# Minibinder edits against ribosome-binding factor A

A single phenylalanine stands out at this site on ribosome-binding factor A from a Dehalococcoidia bacterium. It shares a helix with aliphatic and acidic residues, while neighbouring strands and another helix complete the surface.

Target sequence: MTRRTDRINGVLRQEISKLLSHELNDPRLSGVVSITQVETSTDLRRARVYVSVLGDQQEKNTVLSGINSATRFMRRELGERLTIRYVPELSFVLDESLDEAERIFNLMDNLGTNGHSDGDNKG

Starting 89-residue minibinder: NNEEEKEAKEELKEVRDLLREIIEELKELMEENEDDAEALEEIESRIEELLRHVNEELKRADHPDLKFFRRLRRIVRAMLRAVRRRRRQ

A model of the two together, with the target as the first chain:
């Protein structure tokens, strides 16, 4: 049952990525790194779109605001480019997996530089 | 270009899944508060596999997800260095 939604998810991810990279010149969107995943509902009416964004929380909020302002335009363009009768309603959420990975390696690196006092008798 | 974009789509999903698995393994390692040499070796090998995927993706011209893979490469290289340093201690 998921094979049809997997195909649509991939197509939507690719086309939304193109729109954000090539068709929208909104300065609020400069922090977008990638569209990493699309999850379309089984009835094809809604799609959750995961966005990776560079920057702190404020920059991420700025990107989401810019994307939300452009949602109507993107749905229109998707309808024309994909030649489909109904484009799912798009809901954008942050993908913070890169930020989490970065946080973890920083913790590992800090522990390696700060916390190894092997043998308390070190001088 | 359409064929490269279709392949990039599939690779991004695989890369994202692999990254998530590595993150979970690292979290588990950090929570156990022990440096398990076998776990670190396995994690290093998986990070090297991820880096190979990322480097292959970055060879593609006009990659639609270029910013993502460039940032991911930087992160994965840093993760690899951190794991290797930890194994040597």
């Amino acid at each position: 049952m998921t094979r049809r939604t997997d195909r649509i998810n991939g197509v939507l991810r690719q086309e939304i990525s193109k729109l954000l990279s090539h068709e929208l010149n909104d300065p609020r969107l400069s922090g977008v790194v990638s569209i990493t995943q699309v999850e379309t509902s089984t009835d094809l009416r809604r799609a959750r779109v995961y966005v990776s964004v560079l920057g702190d929380q404020q920059e991420k909020n700025t990107v989401l605001s810019g994307i939300n302002s452009a949602t109507r335009f993107m749905r229109r363009e998707l309808g024309e480019r994909l030649t489909i009768r109904y484009v799912p309603e798009l809901s954008f959420v942050l993908d913070e997996s890169l930020d989490e990975a970065e946080r973890i390696f920083n913790l590992m690196d800090n522990l390696g530089t700060n916390g190894h006092s092997d043998g308390d008798n070190k001088g | 270009n359409n064929e490269e974009e279709k392949e990039a789509k599939e690779e991004l999903k695989e890369v994202r899944d692999l990254l998530r698995e590595i993150i979970e393994e690292l979290k588990e390692l950090m929570e156990e508060n022990e440096d398990d040499a076998e776990a670190l070796e396995e994690i290093e090998s998986r990070i090297e596999e991820l880096l190979r995927h990322v480097n292959e993706e970055l060879k593609r011209a006009d990659h639609p997800d270029l910013k993502f893979f460039r940032r991911l490469r930087r992160i994965v290289r840093a993760m690899l260095r951190a794991v290797r340093r930890r194994r040597r201690q």

Binder helix 1 ran from target Gln14 across the strands to Met108, and helix 3 lay over target Leu98 and Phe105. Every structure and binding outcome here was estimated by computation, and none was measured. Each candidate was compared with the parent sequence, the best design at that point. All edits are in the binder.

## F68Y and A82L

With F68Y and A82L in helix 3, predicted binding was sharply reduced. Binder Phe68 had rested on target Val33, Ser34, Thr36 and Leu98, while Ala82 only grazed target Phe105 and Met108. The candidate had no reliable pose, so crowding by either the added hydroxyl or the larger leucine was only a possibility.

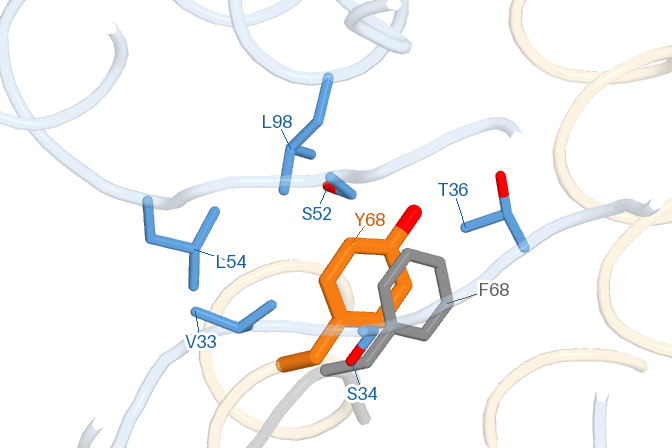
F68Y beside target Val33, Ser34, Thr36 and Leu98, with the old side chain gray, the new one orange and target residues blue. These views use one predicted model apiece and draw its polar contacts as dashes; some don't hold up in repeat predictions, and the text doesn't count them.

## L26M and M30I

L26M and M30I, in helix 1, lowered predicted affinity. Binder Met26 kept leucine's contacts with target Ile104 and Met108 and added Phe105. Binder Ile30, however, only brushed target Leu107 and Met108, where methionine had packed. The shorter, branched side chain may have lacked the reach.

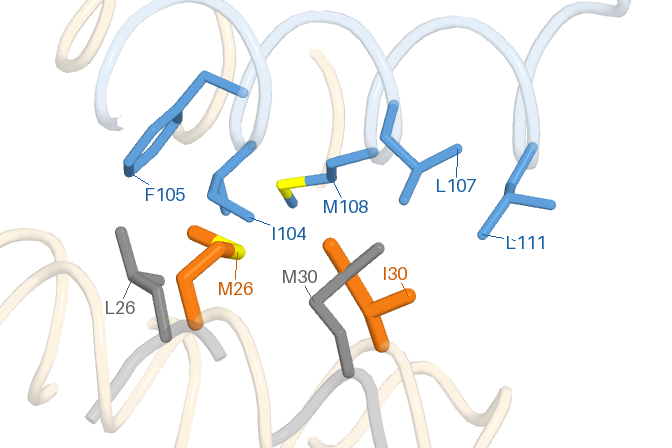
L26M and M30I with target Ile104, Phe105, Leu107 and Met108.

## K9F and K67Q

K9F and K67Q improved predicted binding, and both were carried forward. In helix 1, binder Lys9 had packed against target Gly10 alone, whereas Phe9 covered target Asn9, Gly10 and Arg13. A ring plausibly suited the flat space over glycine and avoided placing positive charge near arginine. In helix 3, binder Gln67 loosened lysine's contact with target Val33. Neither edit was tested alone.

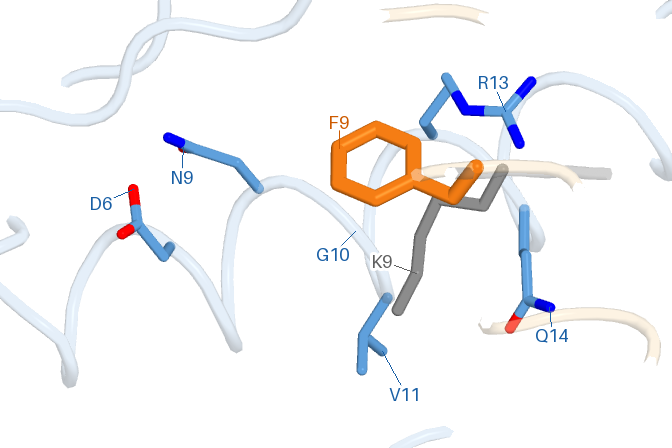
K9F with target Asn9, Gly10 and Arg13.

## R71H and I75H

The predicted effect of R71H and I75H was strongly negative, and no dependable pose emerged. In helix 3, binder Arg71 had packed on target Leu54 and Leu98 and formed salt bridges with Asp99 and Glu102. Binder Ile75 had covered target Leu98, Glu102 and Phe105. Histidine, polar and mostly neutral, probably replaced neither the long cation nor the hydrocarbon well.

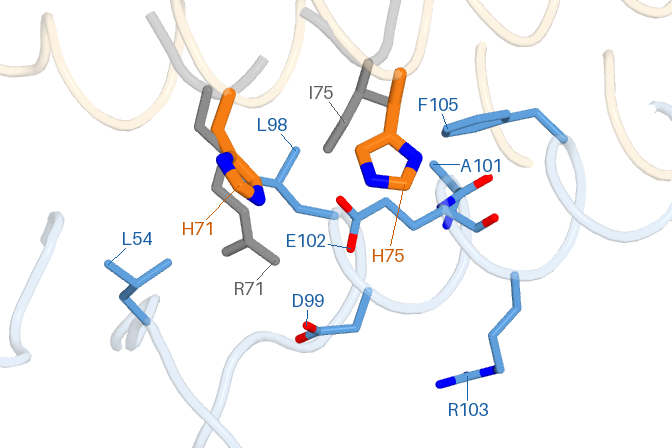
R71H and I75H overlaid on the parent pose, with target Leu98, Asp99, Glu102 and Phe105.

## Q67H and R74Q

For Q67H and R74Q in helix 3, predicted affinity was much lower. Binder His67 packed against target Val32, which glutamine had only skimmed. Binder Gln74 lost arginine's salt bridge to target Glu102, and binder Arg71 lost its bridge to target Asp99. Weaker pairing with this acidic patch was a likely cause.

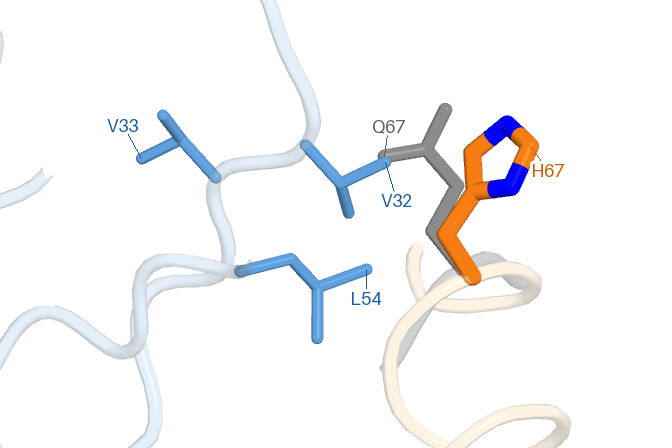
Q67H with target Val32, Val33 and Leu54.

## E5M and I23M

E5M and I23M left predicted binding essentially unchanged and were not kept. Binder Met5 still lay against target Gln14, without glutamate's hydrogen bond. Binder Met23 met target Glu100, Ala101 and Ile104 just as isoleucine had. Both helix 1 positions seemed to accept a flexible nonpolar side chain.

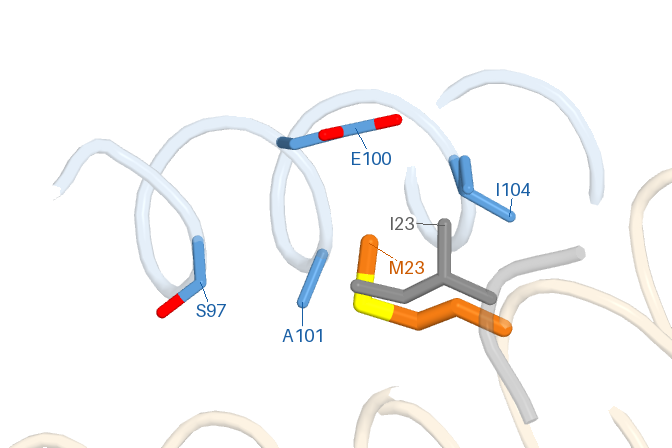
I23M with target Glu100, Ala101 and Ile104.

## L12M and F68Y

With L12M and F68Y, predicted affinity was higher, and this candidate became the parent sequence. Binder Met12 still packed on target Thr36, and Tyr68 kept phenylalanine's contacts with target Ser34, Thr36, Ser52 and Leu98. The gains lay elsewhere, suggesting a small shift in fit: binder Arg20 and Ile23 reached target Ser97, and Ala82 settled against target Met108. Tyrosine's acceptance here cast suspicion on A82L in the first candidate, although the parent sequences differed.

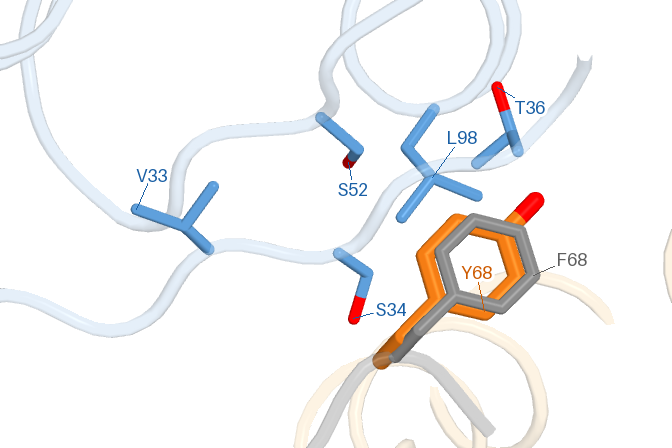
F68Y with target Ser34, Thr36, Ser52 and Leu98.

## K27F and I75L

K27F and I75L had a negative predicted effect. In helix 1, binder Lys27 had paired with target Glu100 and packed on Ile104; phenylalanine lost the charge pair and hardly met Ile104. Binder Leu75 traded target Leu98 for Glu102. Binder Arg16 and Arg20 also lost contacts, which new packing by Leu19 and Ala82 apparently did not offset.

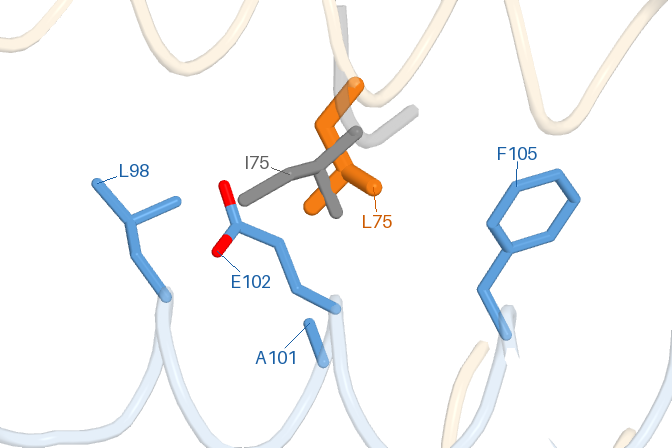
I75L with target Leu98, Ala101, Glu102 and Phe105.

## M12E and L72K

After M12E and L72K, predicted binding was greatly reduced, with no trustworthy pose. Binder Met12 had packed on target Thr36, and Leu72, in helix 3, on target Leu98. Charges are costly to remove from water, which may explain why this pair could not substitute for nonpolar packing.

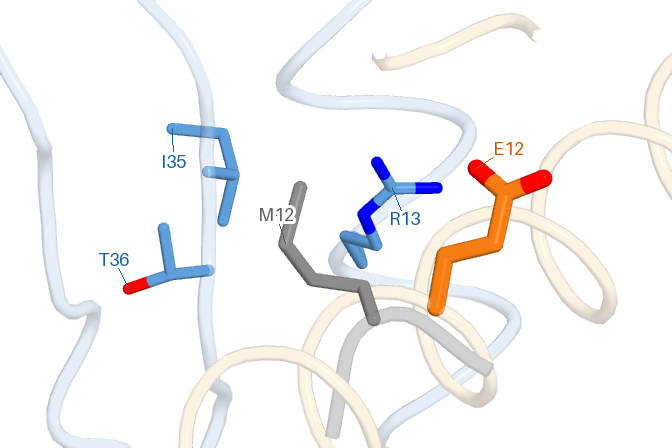
M12E overlaid on the parent pose, with target Arg13, Ile35 and Thr36.

## I75L and A78K

The predicted effect of I75L and A78K was neutral, so the parent sequence stayed. Binder Leu75 touched target Leu98 and Glu102 but left Ala101 and Phe105. Nearby in helix 3, Lys78 packed on target Phe105 as alanine had, and binder Val83 reached target Met108. This hinted that K27F had driven the earlier loss involving I75L, unless A78K compensated here.

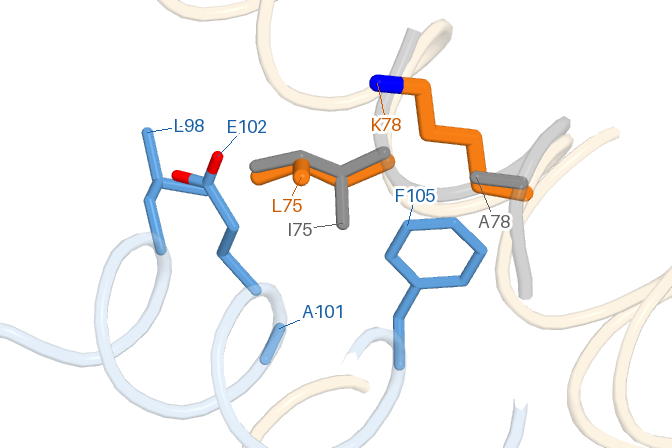
I75L and A78K with target Leu98, Ala101, Glu102 and Phe105.

## K27R and L72I

K27R and L72I gave much lower predicted affinity. Despite keeping the charge, binder Arg27 lost the salt bridge to target Glu100 and most contact with Ile104. Binder Ile72 still packed on target Leu98. Binder Arg16 gave up its bridge to target Asp95, while Arg74 gained one to target Glu102. These shifts did not clearly explain so large a drop, but side-chain shape may have mattered.

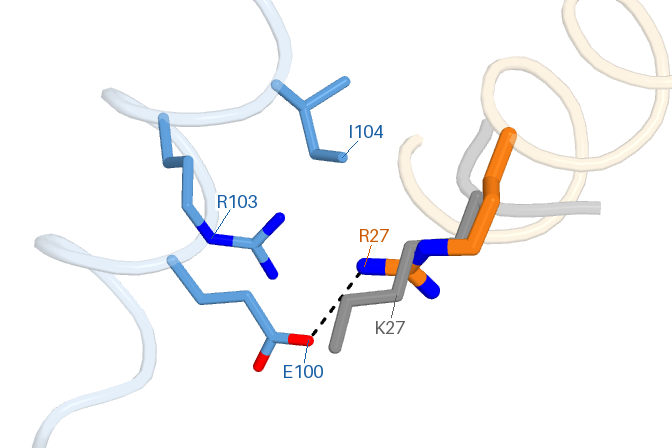
K27R with target Glu100, Arg103 and Ile104.

## R20H and L72Q

R20H with L72Q reduced predicted binding severely, and the complex could not be modelled with confidence. In helix 1, binder Arg20 had hydrogen-bonded to target Ser97, perhaps beyond histidine's reach. Gln72 put a polar amide where binder leucine had met target Leu98. Every replacement of Leu72 had accompanied a large predicted loss, though always alongside another edit.

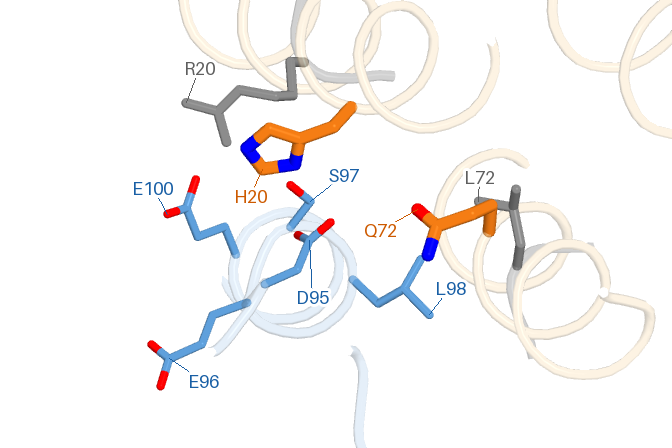
R20H and L72Q overlaid on the parent pose, with target Asp95, Ser97, Leu98 and Glu100.

## E5A and Y68F

E5A and Y68F had a positive predicted effect, and both entered the parent sequence. Binder Ala5 packed on target Gln14 without the hydrogen bond, and Phe68 retained tyrosine's contacts. Binder Asn2 now reached target Val11, and Phe9 extended to target Gln37 and Val38. The small alanine may have let helix 1 sit closer, although the edits were not separated.

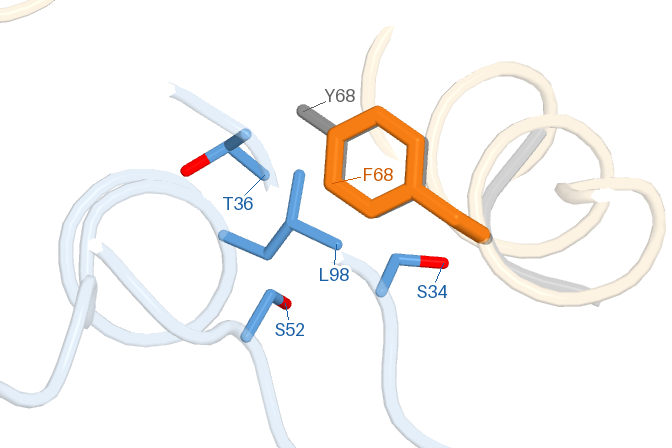
Y68F with target Ser34, Thr36, Ser52 and Leu98.

## L26Y and D65K

With L26Y and D65K, predicted affinity was far lower and the binder adopted a different pose. Binder Asp65, in a loop, had formed a salt bridge with target Arg13 and a hydrogen bond with Ser34; lysine held neither. Binder Tyr26 met target Leu98 instead of Ile104 and Met108. Charge reversal, added bulk or both could have displaced the binder.

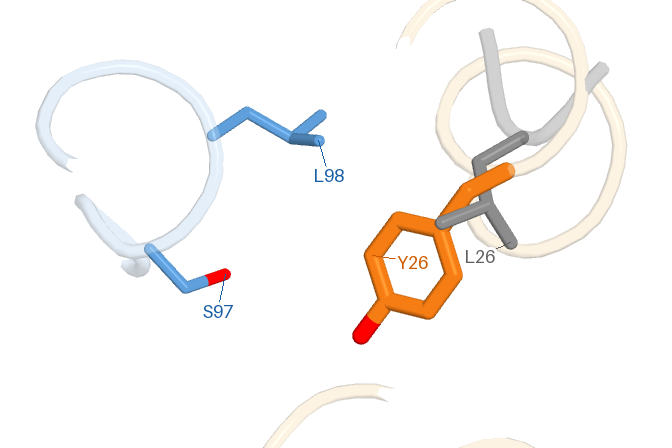
L26Y with target Ser97 and Leu98, with the parent binder overlaid on the candidate's pose.

## F68M and R86K

F68M and R86K produced a strongly negative predicted effect. Binder Met68 kept target Ser34 but lost Thr36, Ser52 and Leu98, suggesting that a ring was needed to span strands and helix. Late in helix 3, binder Lys86 packed on target Met108, which arginine had only brushed. Binder Arg20 also lost its bonds to target Ser97 and Glu100.

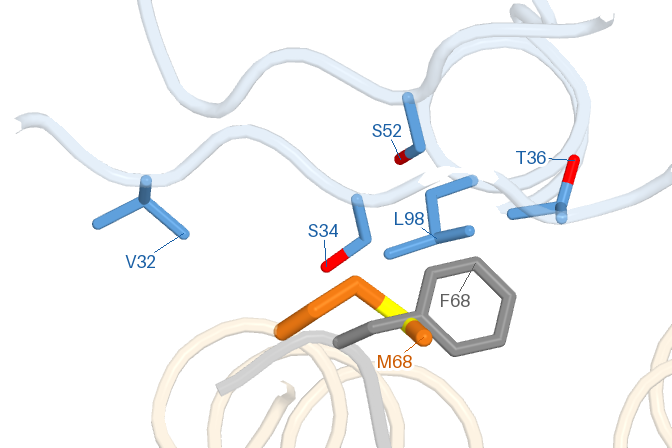
F68M with target Ser34, Thr36, Ser52 and Leu98.

## K13I and I75F

For K13I and I75F, predicted binding was heavily reduced. In helix 1, binder Ile13 packed on target Gln37, which lysine had scarcely reached. Binder Phe75 added target Glu102 to isoleucine's partners, yet binder Leu19 and Arg20 lost target Ser97, and Arg16 lost packing on target Asp95. The larger ring may have pushed helix 1 out of place.

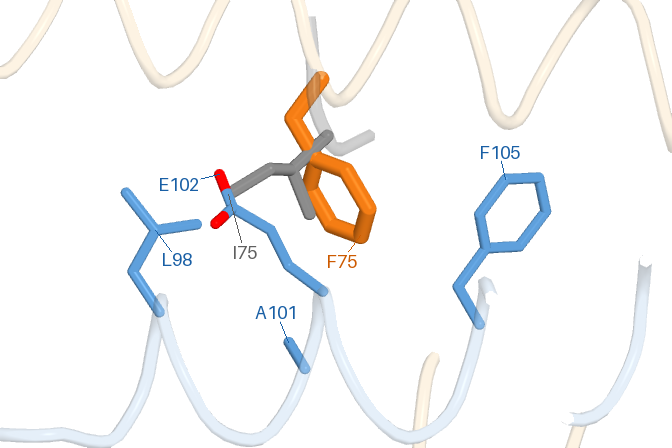
I75F with target Leu98, Ala101, Glu102 and Phe105.

## R16S and E24R

R16S and E24R in helix 1 made no appreciable difference to predicted affinity and were not retained. Binder Ser16 lost the salt bridge to target Asp95 and most packing on Thr36, and Arg20 lost its bonds to target Ser97 and Glu100. Binder Arg24 made no lasting contact but removed a negative charge near target Glu100, which may have balanced those losses.

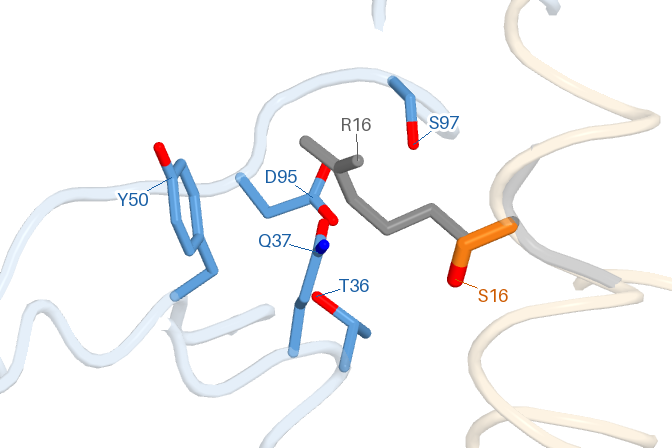
R16S with target Thr36, Asp95 and Ser97.

## What the predictions favor

The best design came from the E5A and Y68F candidate and differed from the start by E5A, K9F, L12M and K67Q. Its modelled interface was confident, and its predicted affinity was far higher than the starting design's.

Final sequence: NNEEAKEAFEEMKEVRDLLREIIEELKELMEENEDDAEALEEIESRIEELLRHVNEELKRADHPDLQFFRRLRRIVRAMLRAVRRRRRQ

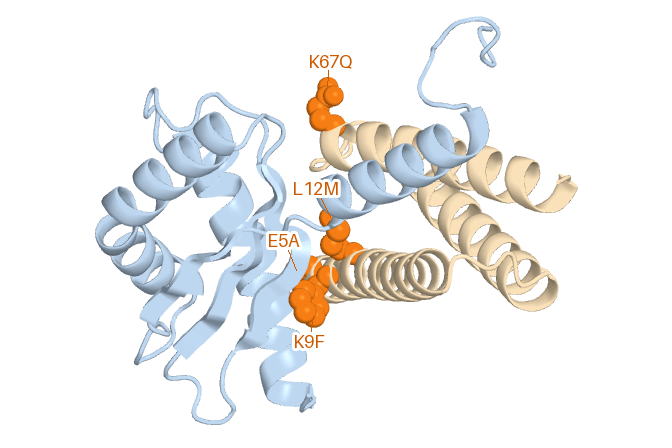
The final complex, with the target pale blue, the binder pale orange and side chains that differ from the start as orange spheres.

Because edits came in pairs, preferences at single positions remain inferences. The predictions favored a nonpolar core around target Leu98, with an aromatic ring at binder position 68, leucine at 72 and a medium aliphatic residue at 75. Binder Leu26 and Met30 covered target Ile104, Leu107 and Met108. Early in helix 1, the favored combination was binder Ala5, Phe9 over target Gly10, and Met12 against target Thr36.

Around that core, the predictions favored complementary charges: binder Asp65 for target Arg13, Lys27 and probably Arg20 for target Glu100, and Arg71 and Arg74 near target Asp99 and Glu102. They argued against charged or strongly polar replacements at binder positions 12, 72 and 75, extra bulk at 26, 75 and possibly 82, and a positive charge at 65.